# Fitting a helical minibinder to a Polaribacter lipocalin-like protein

The site on this lipocalin-like domain-containing protein, from an unclassified Polaribacter, poses a problem of mixed chemistry. Aromatic and aliphatic side chains on its strands lie beside loops that combine methionines with lysines and asparagines. A binder has to cover the oily patches without stranding polar groups away from water or a partner.

Target sequence, possibly one domain of the protein: MFFLFFISFNLNSQNINENLIGVWSFKSNLSKNHFILSKEDSLTIKNIGYQFLENKKLIVRHFVNTRICMMSDLRFKNYKKGSWKIENDILSITWLKNKNNIKEKWIIYNCSREELEIKIIDYQIKN

Starting binder, 66 residues: DFEEEVLKTYKEMMRVVNNHMGKAEAEKVKTKIEAILEKNKDSKDKDLLNIAKSIFYYIVLYIISQ

The predicted pose of the binder on its target:
């Protein structure tokens, strides 16, 4: 019994790490902090997205401005200095947006090859 | 229908903004969202929908960070 449980847990963690690799963009909001993301072929020009790489590096496509009310134009940029790590069901993300070090923590509820269901439990911006 | 999905996304964004921001800030954010969507209204349907969804996601991140 315990051996089978231990094997199942390890396989689940391995599948999340493998399935997470690739590009994800926002698909829908189930509640305030609860999102569904969908798999994409590439980071699109007019979409927020996350590209998880096999070497634990991360590319984030995001708005250039920090506040929507201050945007003159809608512009996106790819921020290539990021990293990710999964411990249990918690995904920790760190990335650099200009001088701001951004840290995120997500609970992963489901990560198939095409759908990622998360809850964002922490989002910090440090200068 | 992409136009219907954009409208649905906009309405949900406004509900979240109105429920989680002060009146003055909510009005500024609403005005900017409307300006962005209007400026991009002639974009391809998928692009406009992606813009609306990205704004929605960003608004939620902003609220969480407060």
């Amino acid at each position: 019994m315990f051996f089978l449980f231990f094997i199942s847990f390890n396989l689940n963690s391995q599948n999340i790490n493998e399935n997470l690799i690739g590009v994800w963009s926002f698909k829908s909001n189930l509640s305030k902090n609860h999102f569904i993301l969908s798999k994409e072929d590439s980071l699109t020009i007019k979409n927020i997205g996350y590209q998880f790489l096999e070497n634990k590096k991360l590319i984030v496509r995001h708005f250039v401005n920090t506040r929507i009310c201050m945007m003159s134009d809608l512009r996106f940029k790819n921020y290539k200095k990021g990293s990710w790590k999964i411990e249990n069901d918690i995904l920790s993300i760190t990335w650099l947006k200009n001088k701001n070090n951004i840290k995120e923590k997500w609970i992963i509820y489901n990560c198939s090859r095409e759908e990622l269901e998360i809850k964002i439990i922490d989002y910090q911006i440090k200068n | 229908d992409f136009e219907e999905e954009v409208l649905k996304t906009y309405k949900e964004m406004m509900r979240v903004v109105n429920n989680h921001m002060g009146k003055a800030e909510a009005e500024k954010v609403k005005t900017k969202i409307e300006a962005i969507l209007e400026k991009n209204k002639d974009s391809k349907d998928k692009d406009l929908l992606n813009i609306a969804k990205s704004i929605f996601y960003y608004i939620v991140l902003y609220i969480i960070s407060q």

Every structure and binding effect here is a computed estimate, not a measurement. Each candidate carries two substitutions in the binder and is compared with the parent, the best design so far.

## Helix 3 and the target's strands

Evaluating arginine in place of Lys53 and methionine in place of Val60 suggests much better binding. Arg53 keeps the hydrogen bond to the backbone of target Lys27 and adds packing against that residue and Phe26. Met60 retains valine's contact with target Phe35 and also reaches Lys32. The longer side chains plausibly cover more surface, though their shares cannot be separated. Both are carried forward.

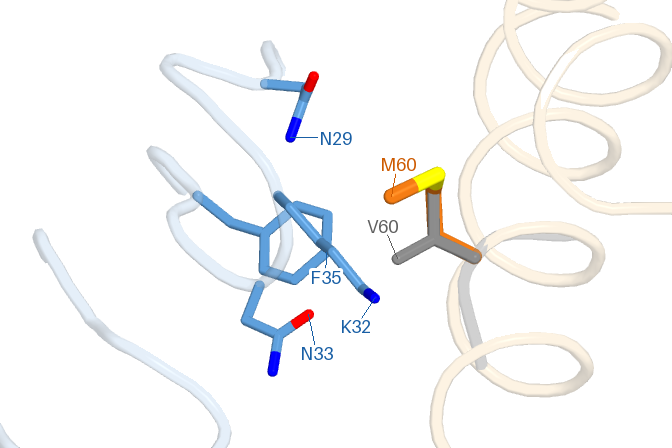
Methionine in place of Val60 near target Lys32 and Phe35, with the old side chain gray, the new one orange and target residues blue. Only one of the repeated predictions is pictured each time, with dashes for its possible hydrogen bonds; the discussion ignores those that don't recur across predictions.

In the prediction, tyrosine in place of Met60 with tryptophan in place of Ile64 appears to compromise binding severely. The parent's residues both rest on target Phe35, flanked by Lys32 and Asn33. Two bulky rings may crowd that patch, but the candidate has no reliable pose to confirm it.

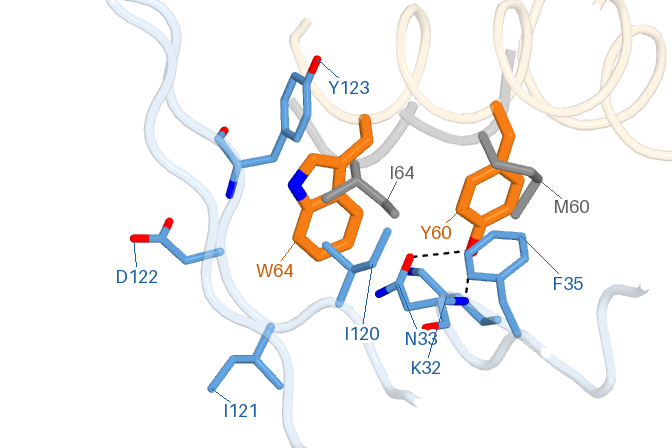
Tyrosine in place of Met60 and tryptophan in place of Ile64, near target Lys32, Asn33, Phe35 and Ile120.

With glutamate in place of Asn50 and methionine in place of Ile64, predicted binding drops sharply. In the parent, Asn50 lies against target Asn47, and Ile64 against Asn33 and Phe35. One substitution adds charge and the other trades a branched side chain for a flexible one. The placement becomes too uncertain to tell which matters.

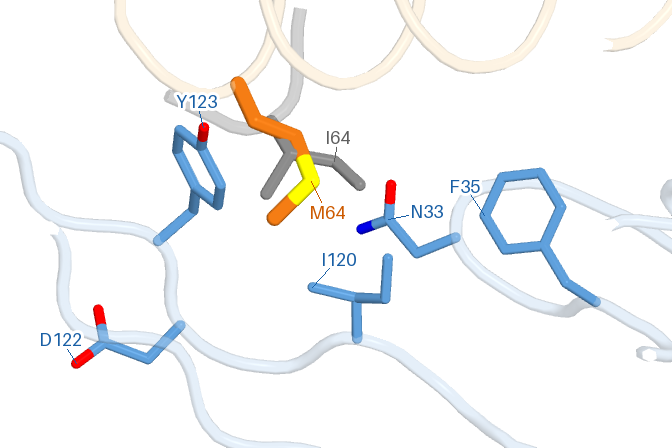
Methionine in place of Ile64, near target Asn33, Phe35 and Ile120.

Once it has glutamate in place of Arg53 and leucine in place of Tyr58, the binder is expected to grip far more loosely. Glutamate reverses the charge beside target Phe26 and Lys27, and its side chain cannot donate a hydrogen bond to the backbone there. Leucine lacks the hydroxyl that tyrosine offers to the backbone of target Thr66 and Arg67. No dependable pose emerges, leaving either substitution suspect.

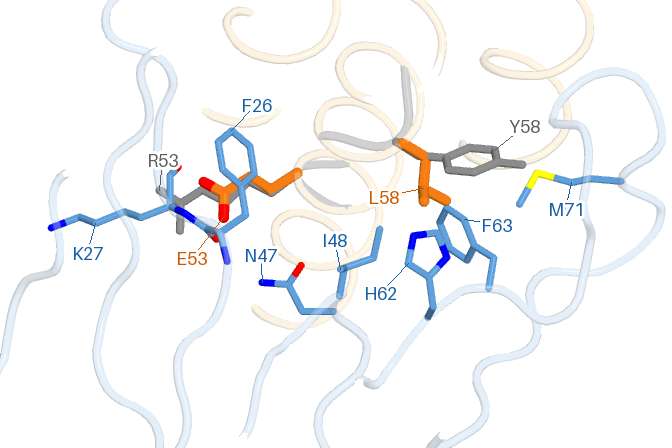
Leucine in place of Tyr58 and glutamate in place of Arg53, overlaid on the parent's pose near target Phe26, Lys27, His62 and Phe63.

## Helices 2 and 3 and the target's methionine-bearing loop

Following the introduction of aspartate in place of Lys39 and proline in place of Leu61, the modelled complex is far less stable and has no settled arrangement. Aspartate replaces a salt-bridge partner of target Asp73 with a like charge. Proline, at a position that contacts target Tyr123, lacks a backbone NH and may distort helix 3.

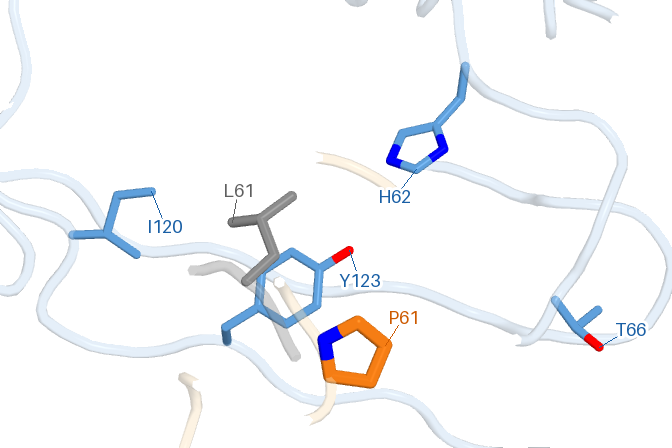
Proline in place of Leu61, overlaid on the parent's pose near target His62, Ile120 and Tyr123.

Versus the parent, the candidate with glutamate in place of Lys39 and lysine in place of Ile55 probably binds about equally well. Glu39 loses the links to target Ser72 and Asp73, while Lys55 only grazes Phe63, as isoleucine does. The binder shifts, bringing helix 1 onto target Met70 and Met71, which may compensate. Since an acid at position 39 is tolerated here, proline looks the likelier culprit in the previous candidate. The parent stays.

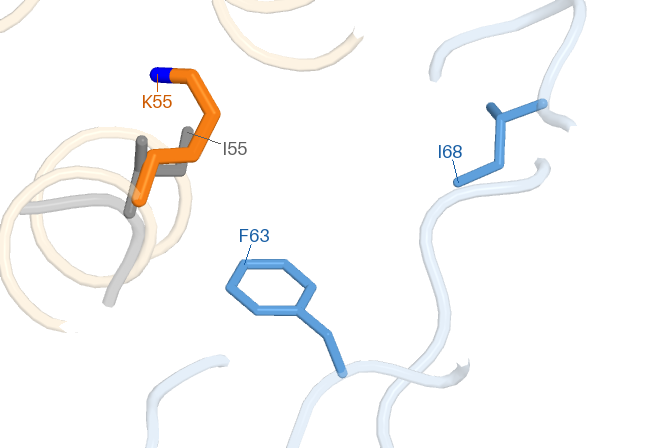
Lysine in place of Ile55, near target Phe63 and Ile68.

Assessing threonine in place of Ile51 and leucine in place of Tyr58 points to much better binding. Thr51 only brushes target Lys46 and Leu74, which isoleucine packs against. Leu58 keeps target His62 and Phe63 but gives up Ile68 and the backbone hydrogen bonds. The binder shifts, with Glu3 and Val6 meeting target Met71 and Leu7 meeting Ile68.

Smaller side chains may allow this new seating, despite the loss of Lys39's salt bridge. Leucine at 58 is evidently acceptable, which casts suspicion on Glu53 in the earlier pairing. Thr51 and Leu58 join the parent.

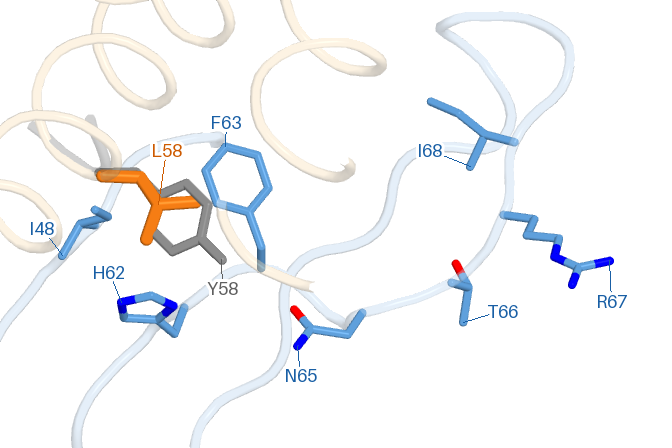
Leucine in place of Tyr58, near target His62, Phe63, Thr66, Arg67 and Ile68.

## Helix 1 and the target's hydrophobic patches

By the model's estimate, arginine in place of Met14 with phenylalanine in place of Tyr57 appears to boost binding. Arg14 adds a hydrogen bond to its packing on target Asn65, despite the like charge of nearby Lys97. Phe57 gives up tyrosine's hydrogen bonds to the backbone of target Lys27 and Ser28, keeps Phe26 and Phe35, and gains Ile48 and Ile120. Without a hydroxyl, the ring may settle more fully among these nonpolar neighbors. Binder Tyr10 also gains a hydrogen bond to the backbone of target Val64. Both substitutions are kept.

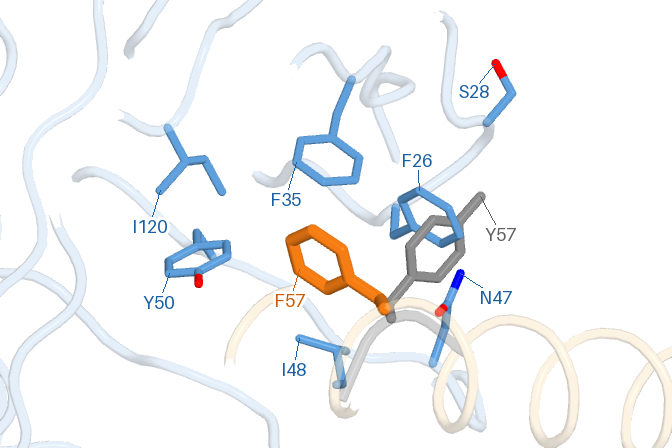
Phenylalanine in place of Tyr57, among target Phe26, Phe35, Ile48 and Ile120.

With valine in place of Thr51 and lysine in place of Leu61, predicted binding is essentially unchanged. Val51 preserves the backbone hydrogen bond to target Lys46 and the contact with Leu74, adding packing on Lys46 and Met71. Lys61 still lies against target Tyr123, while gaining Ile120, a hydrogen bond to Tyr50 and a salt bridge to Glu104. The cost of desolvating lysine, or lost contacts from binder Tyr10 and Lys11, may cancel these gains. Neither substitution is adopted.

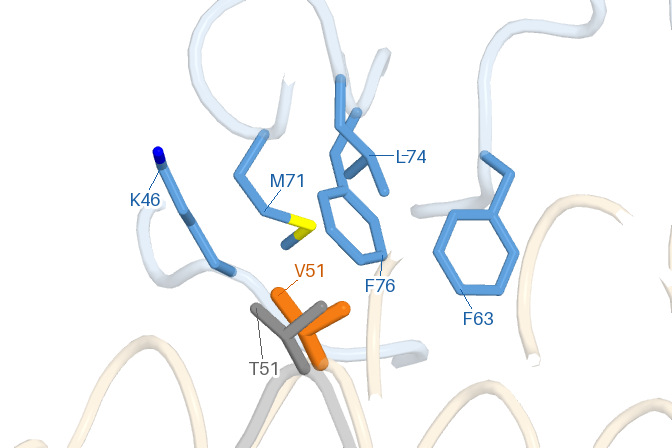
Valine in place of Thr51, near target Lys46, Met71 and Leu74.

Given glutamate in place of Val6 and leucine in place of Phe57, the binder is predicted to hold on much more weakly. Glu6 still touches target Met71, but sets a charge against a nonpolar side chain. Leu57 no longer reaches target Ile120 and probably fills the pocket less well. Helix 1 also loses contacts with target Val64 and Asn65.

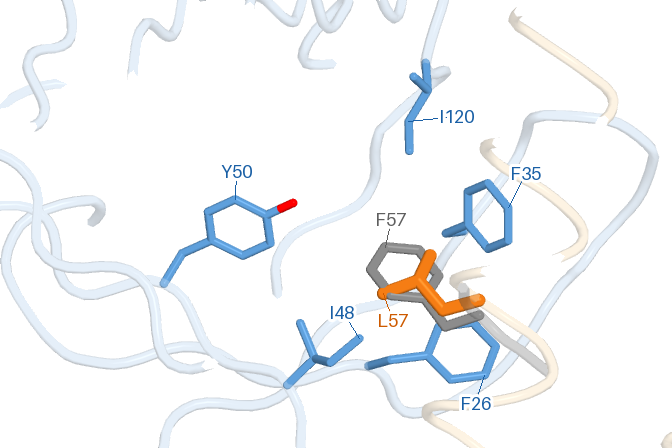
Leucine in place of Phe57, among target Phe26, Phe35, Ile48 and Ile120.

After threonine goes in place of both Leu58 and Ile64, the computed complex is less stable. Thr58 keeps target His62 but loses Phe63. Thr64 hydrogen-bonds to target Asn33 and touches Tyr123, but leaves Phe35 and Ile120. The new polar bond seems not to repay the lost hydrophobic cover.

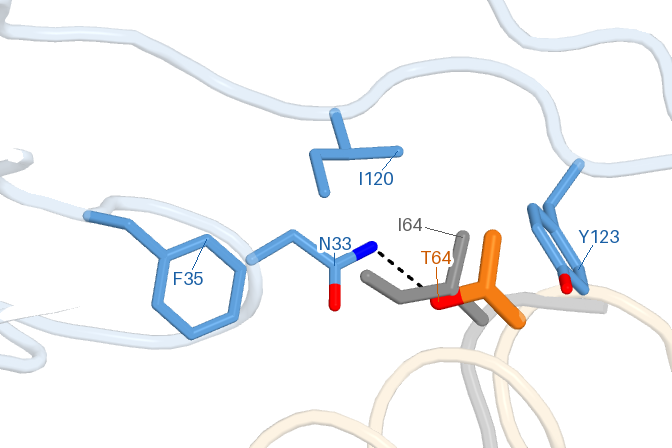
Threonine in place of Ile64, near target Asn33, Phe35, Ile120 and Tyr123.

Compared with the parent, the candidate with histidine in place of Tyr10 and asparagine in place of Leu61 is probably a much weaker binder. His10 retains target Phe63, Ile68 and Leu74 but loses the hydrogen bond to Val64's backbone, and other helix 1 contacts with target Asn65 fall away. Asn61 still touches target Tyr123, though it has less nonpolar surface than leucine or the long stem of lysine. Either change could contribute.

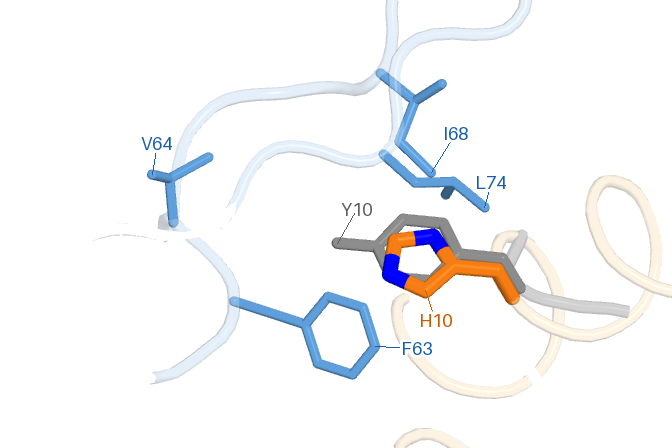
Histidine in place of Tyr10, near target Phe63, Val64, Ile68 and Leu74.

## The surface around target Phe26

Modelling valine in place of Glu3 and phenylalanine in place of Arg53 suggests far poorer binding. The binder takes a different pose, in which Val3 has no lasting contact and Phe53 merely grazes target Asn29. Their predecessors pack on target Met71 and Phe26, respectively. Added hydrophobicity does not preserve that fit, although the contacts do not reveal why the binder moves.

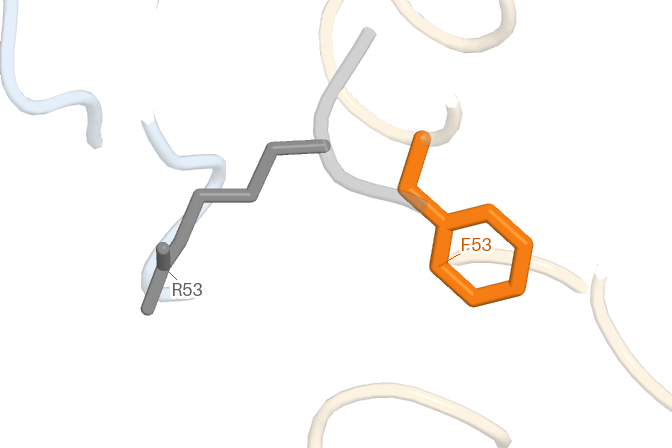
Phenylalanine in place of Arg53, with the parent overlaid on the new pose and no target residue close enough to draw.

According to the calculation, glutamate in place of Ile55 with tryptophan in place of Phe57 appears to weaken binding greatly. Glu55 loses target Phe63. Trp57 keeps target Phe26 but abandons Phe35, Ile48 and Ile120 for Lys27, Ser28 and a hydrogen bond to Asn47. The larger ring may not fit the pocket. The binder shifts, and helix 1 loses its hydrogen bonds from Tyr10 and Arg14.

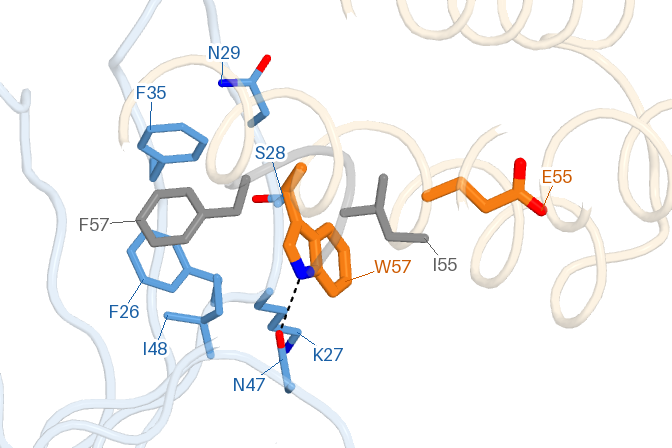
Tryptophan in place of Phe57 and glutamate in place of Ile55, near target Phe26, Phe35, Asn47 and Ile48.

With lysine in place of Arg53 and arginine in place of Phe56, expected binding is greatly reduced. Both parent residues pack on target Phe26, and Phe56 also covers Asn29. Their replacements scarcely reach Phe26. Lysine preserves the charge but lacks arginine's flat guanidinium group, while Arg56 removes an aromatic ring, so poorer cover of this patch is a plausible cause.

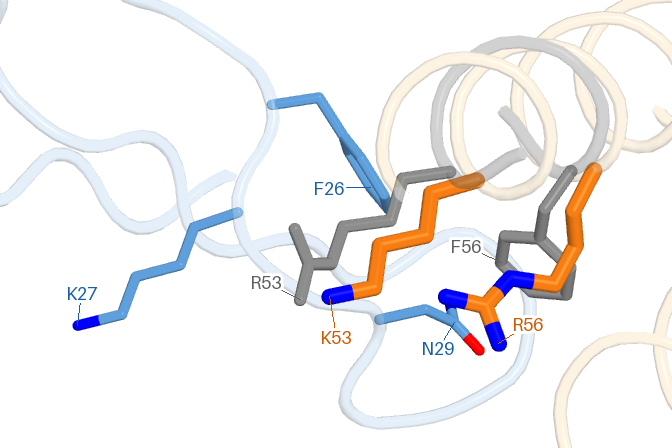
Arginine in place of Phe56 and lysine in place of Arg53, near target Phe26, Lys27 and Asn29.

## Along the contact faces of helices 1 and 3

Once leucine stands in place of both Asn18 and Ile64, the binder is expected to grip more loosely. Leu18 cannot reproduce asparagine's hydrogen bond to target Asn65 and makes only glancing contact. Leu64 keeps target Asn33 and Ile120 but exchanges Phe35 for Asp122 and Tyr123. Isoleucine's branching may suit Phe35 better, although the lost hydrogen bond could also explain the result.

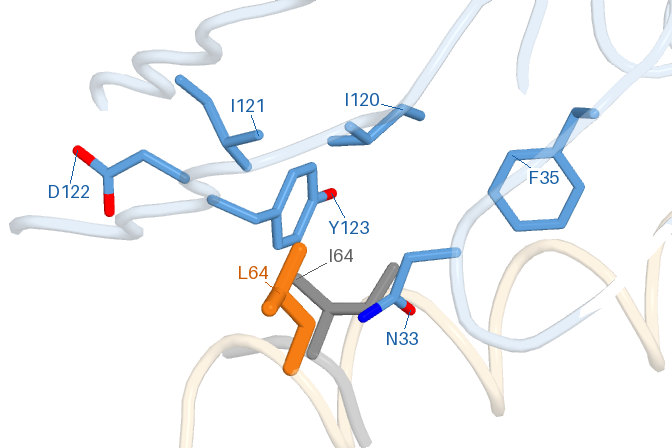
Leucine in place of Ile64, near target Asn33, Phe35, Ile120, Asp122 and Tyr123.

Following the introduction of histidine in place of Glu3 and serine in place of Phe56, the predicted complex is less stable. His3 maintains the contact with target Met71. Ser56 loses target Asn29 and hardly meets Phe26, again suggesting that the ring is useful here. Binder Tyr10 and Asn18 also lose their hydrogen bonds.

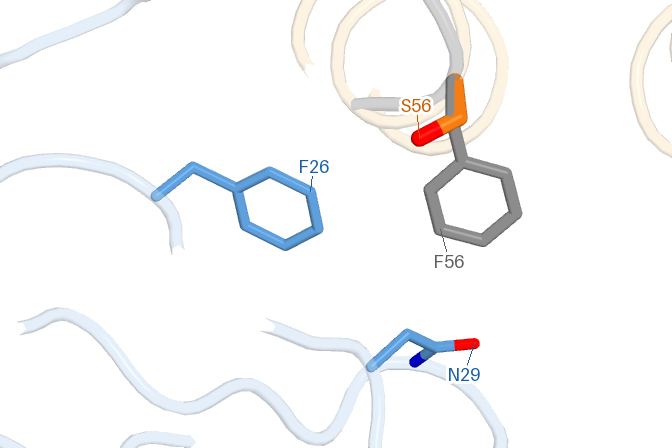
Serine in place of Phe56, near target Phe26 and Asn29.

Versus the parent, the candidate with threonine in place of Asp47 and glutamate in place of Phe57 is probably far weaker. Threonine removes a negative charge beside target Lys46. Glutamate puts a carboxylate where the ring sits among target Phe26, Phe35, Ile48 and Ile120. Burying that charge should be costly, though no trustworthy pose is available to show it.

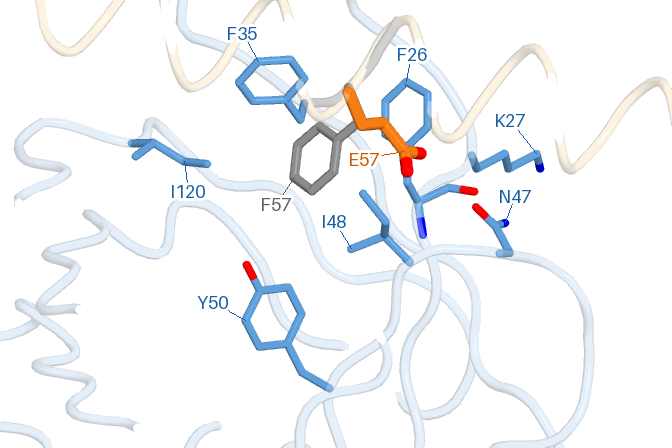
Glutamate in place of Phe57, overlaid on the parent's pose among target Phe26, Phe35, Ile48 and Ile120.

## What the target wants

The best design carries Arg14, Thr51, Arg53, Phe57, Leu58 and Met60. It has a confidently modelled interface and is predicted to bind far better than the starting binder.

Final sequence: DFEEEVLKTYKEMRRVVNNHMGKAEAEKVKTKIEAILEKNKDSKDKDLLNTARSIFFLIMLYIISQ

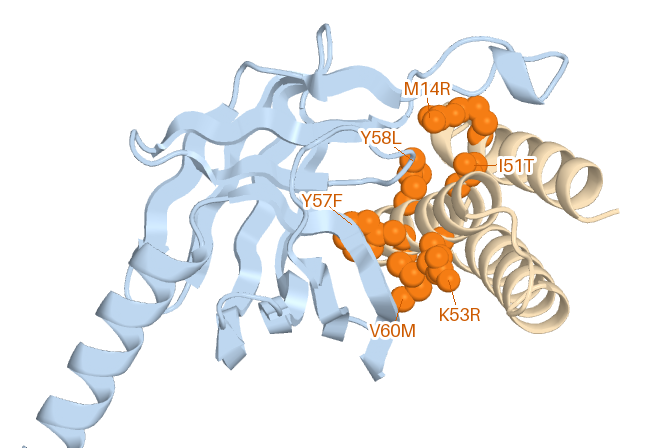
The final complex, with the target pale blue, the binder pale orange and side chains that differ from the start as orange spheres.

Because substitutions come in pairs, individual preferences remain inferences. On helix 3, the predictions favor phenylalanine at 57 in the pocket formed by target Phe26, Phe35, Ile48 and Ile120. Arg53 and Phe56 cover target Phe26, Met60 and Ile64 cover Phe35, and Leu58 meets His62 and Phe63. Position 51 accepts a small branched residue, and 61 accepts leucine or lysine against target Tyr123. Ser54, never varied, hydrogen-bonds to target Asn47 and the backbone of Ile48.

On helix 1, the favored arrangement sets Glu3, Val6 and Leu7 against target Met71. Tyr10 combines ring packing with a hydrogen bond to the backbone of target Val64, while Arg14 and Asn18 provide polar partners for Asn65.

The predictions discourage resizing or charging the ring at 57, removing the ring at 56, replacing Arg53 or Ile64, and putting proline in helix 3. They also disfavor trading hydrophobic cover for an isolated hydrogen bond.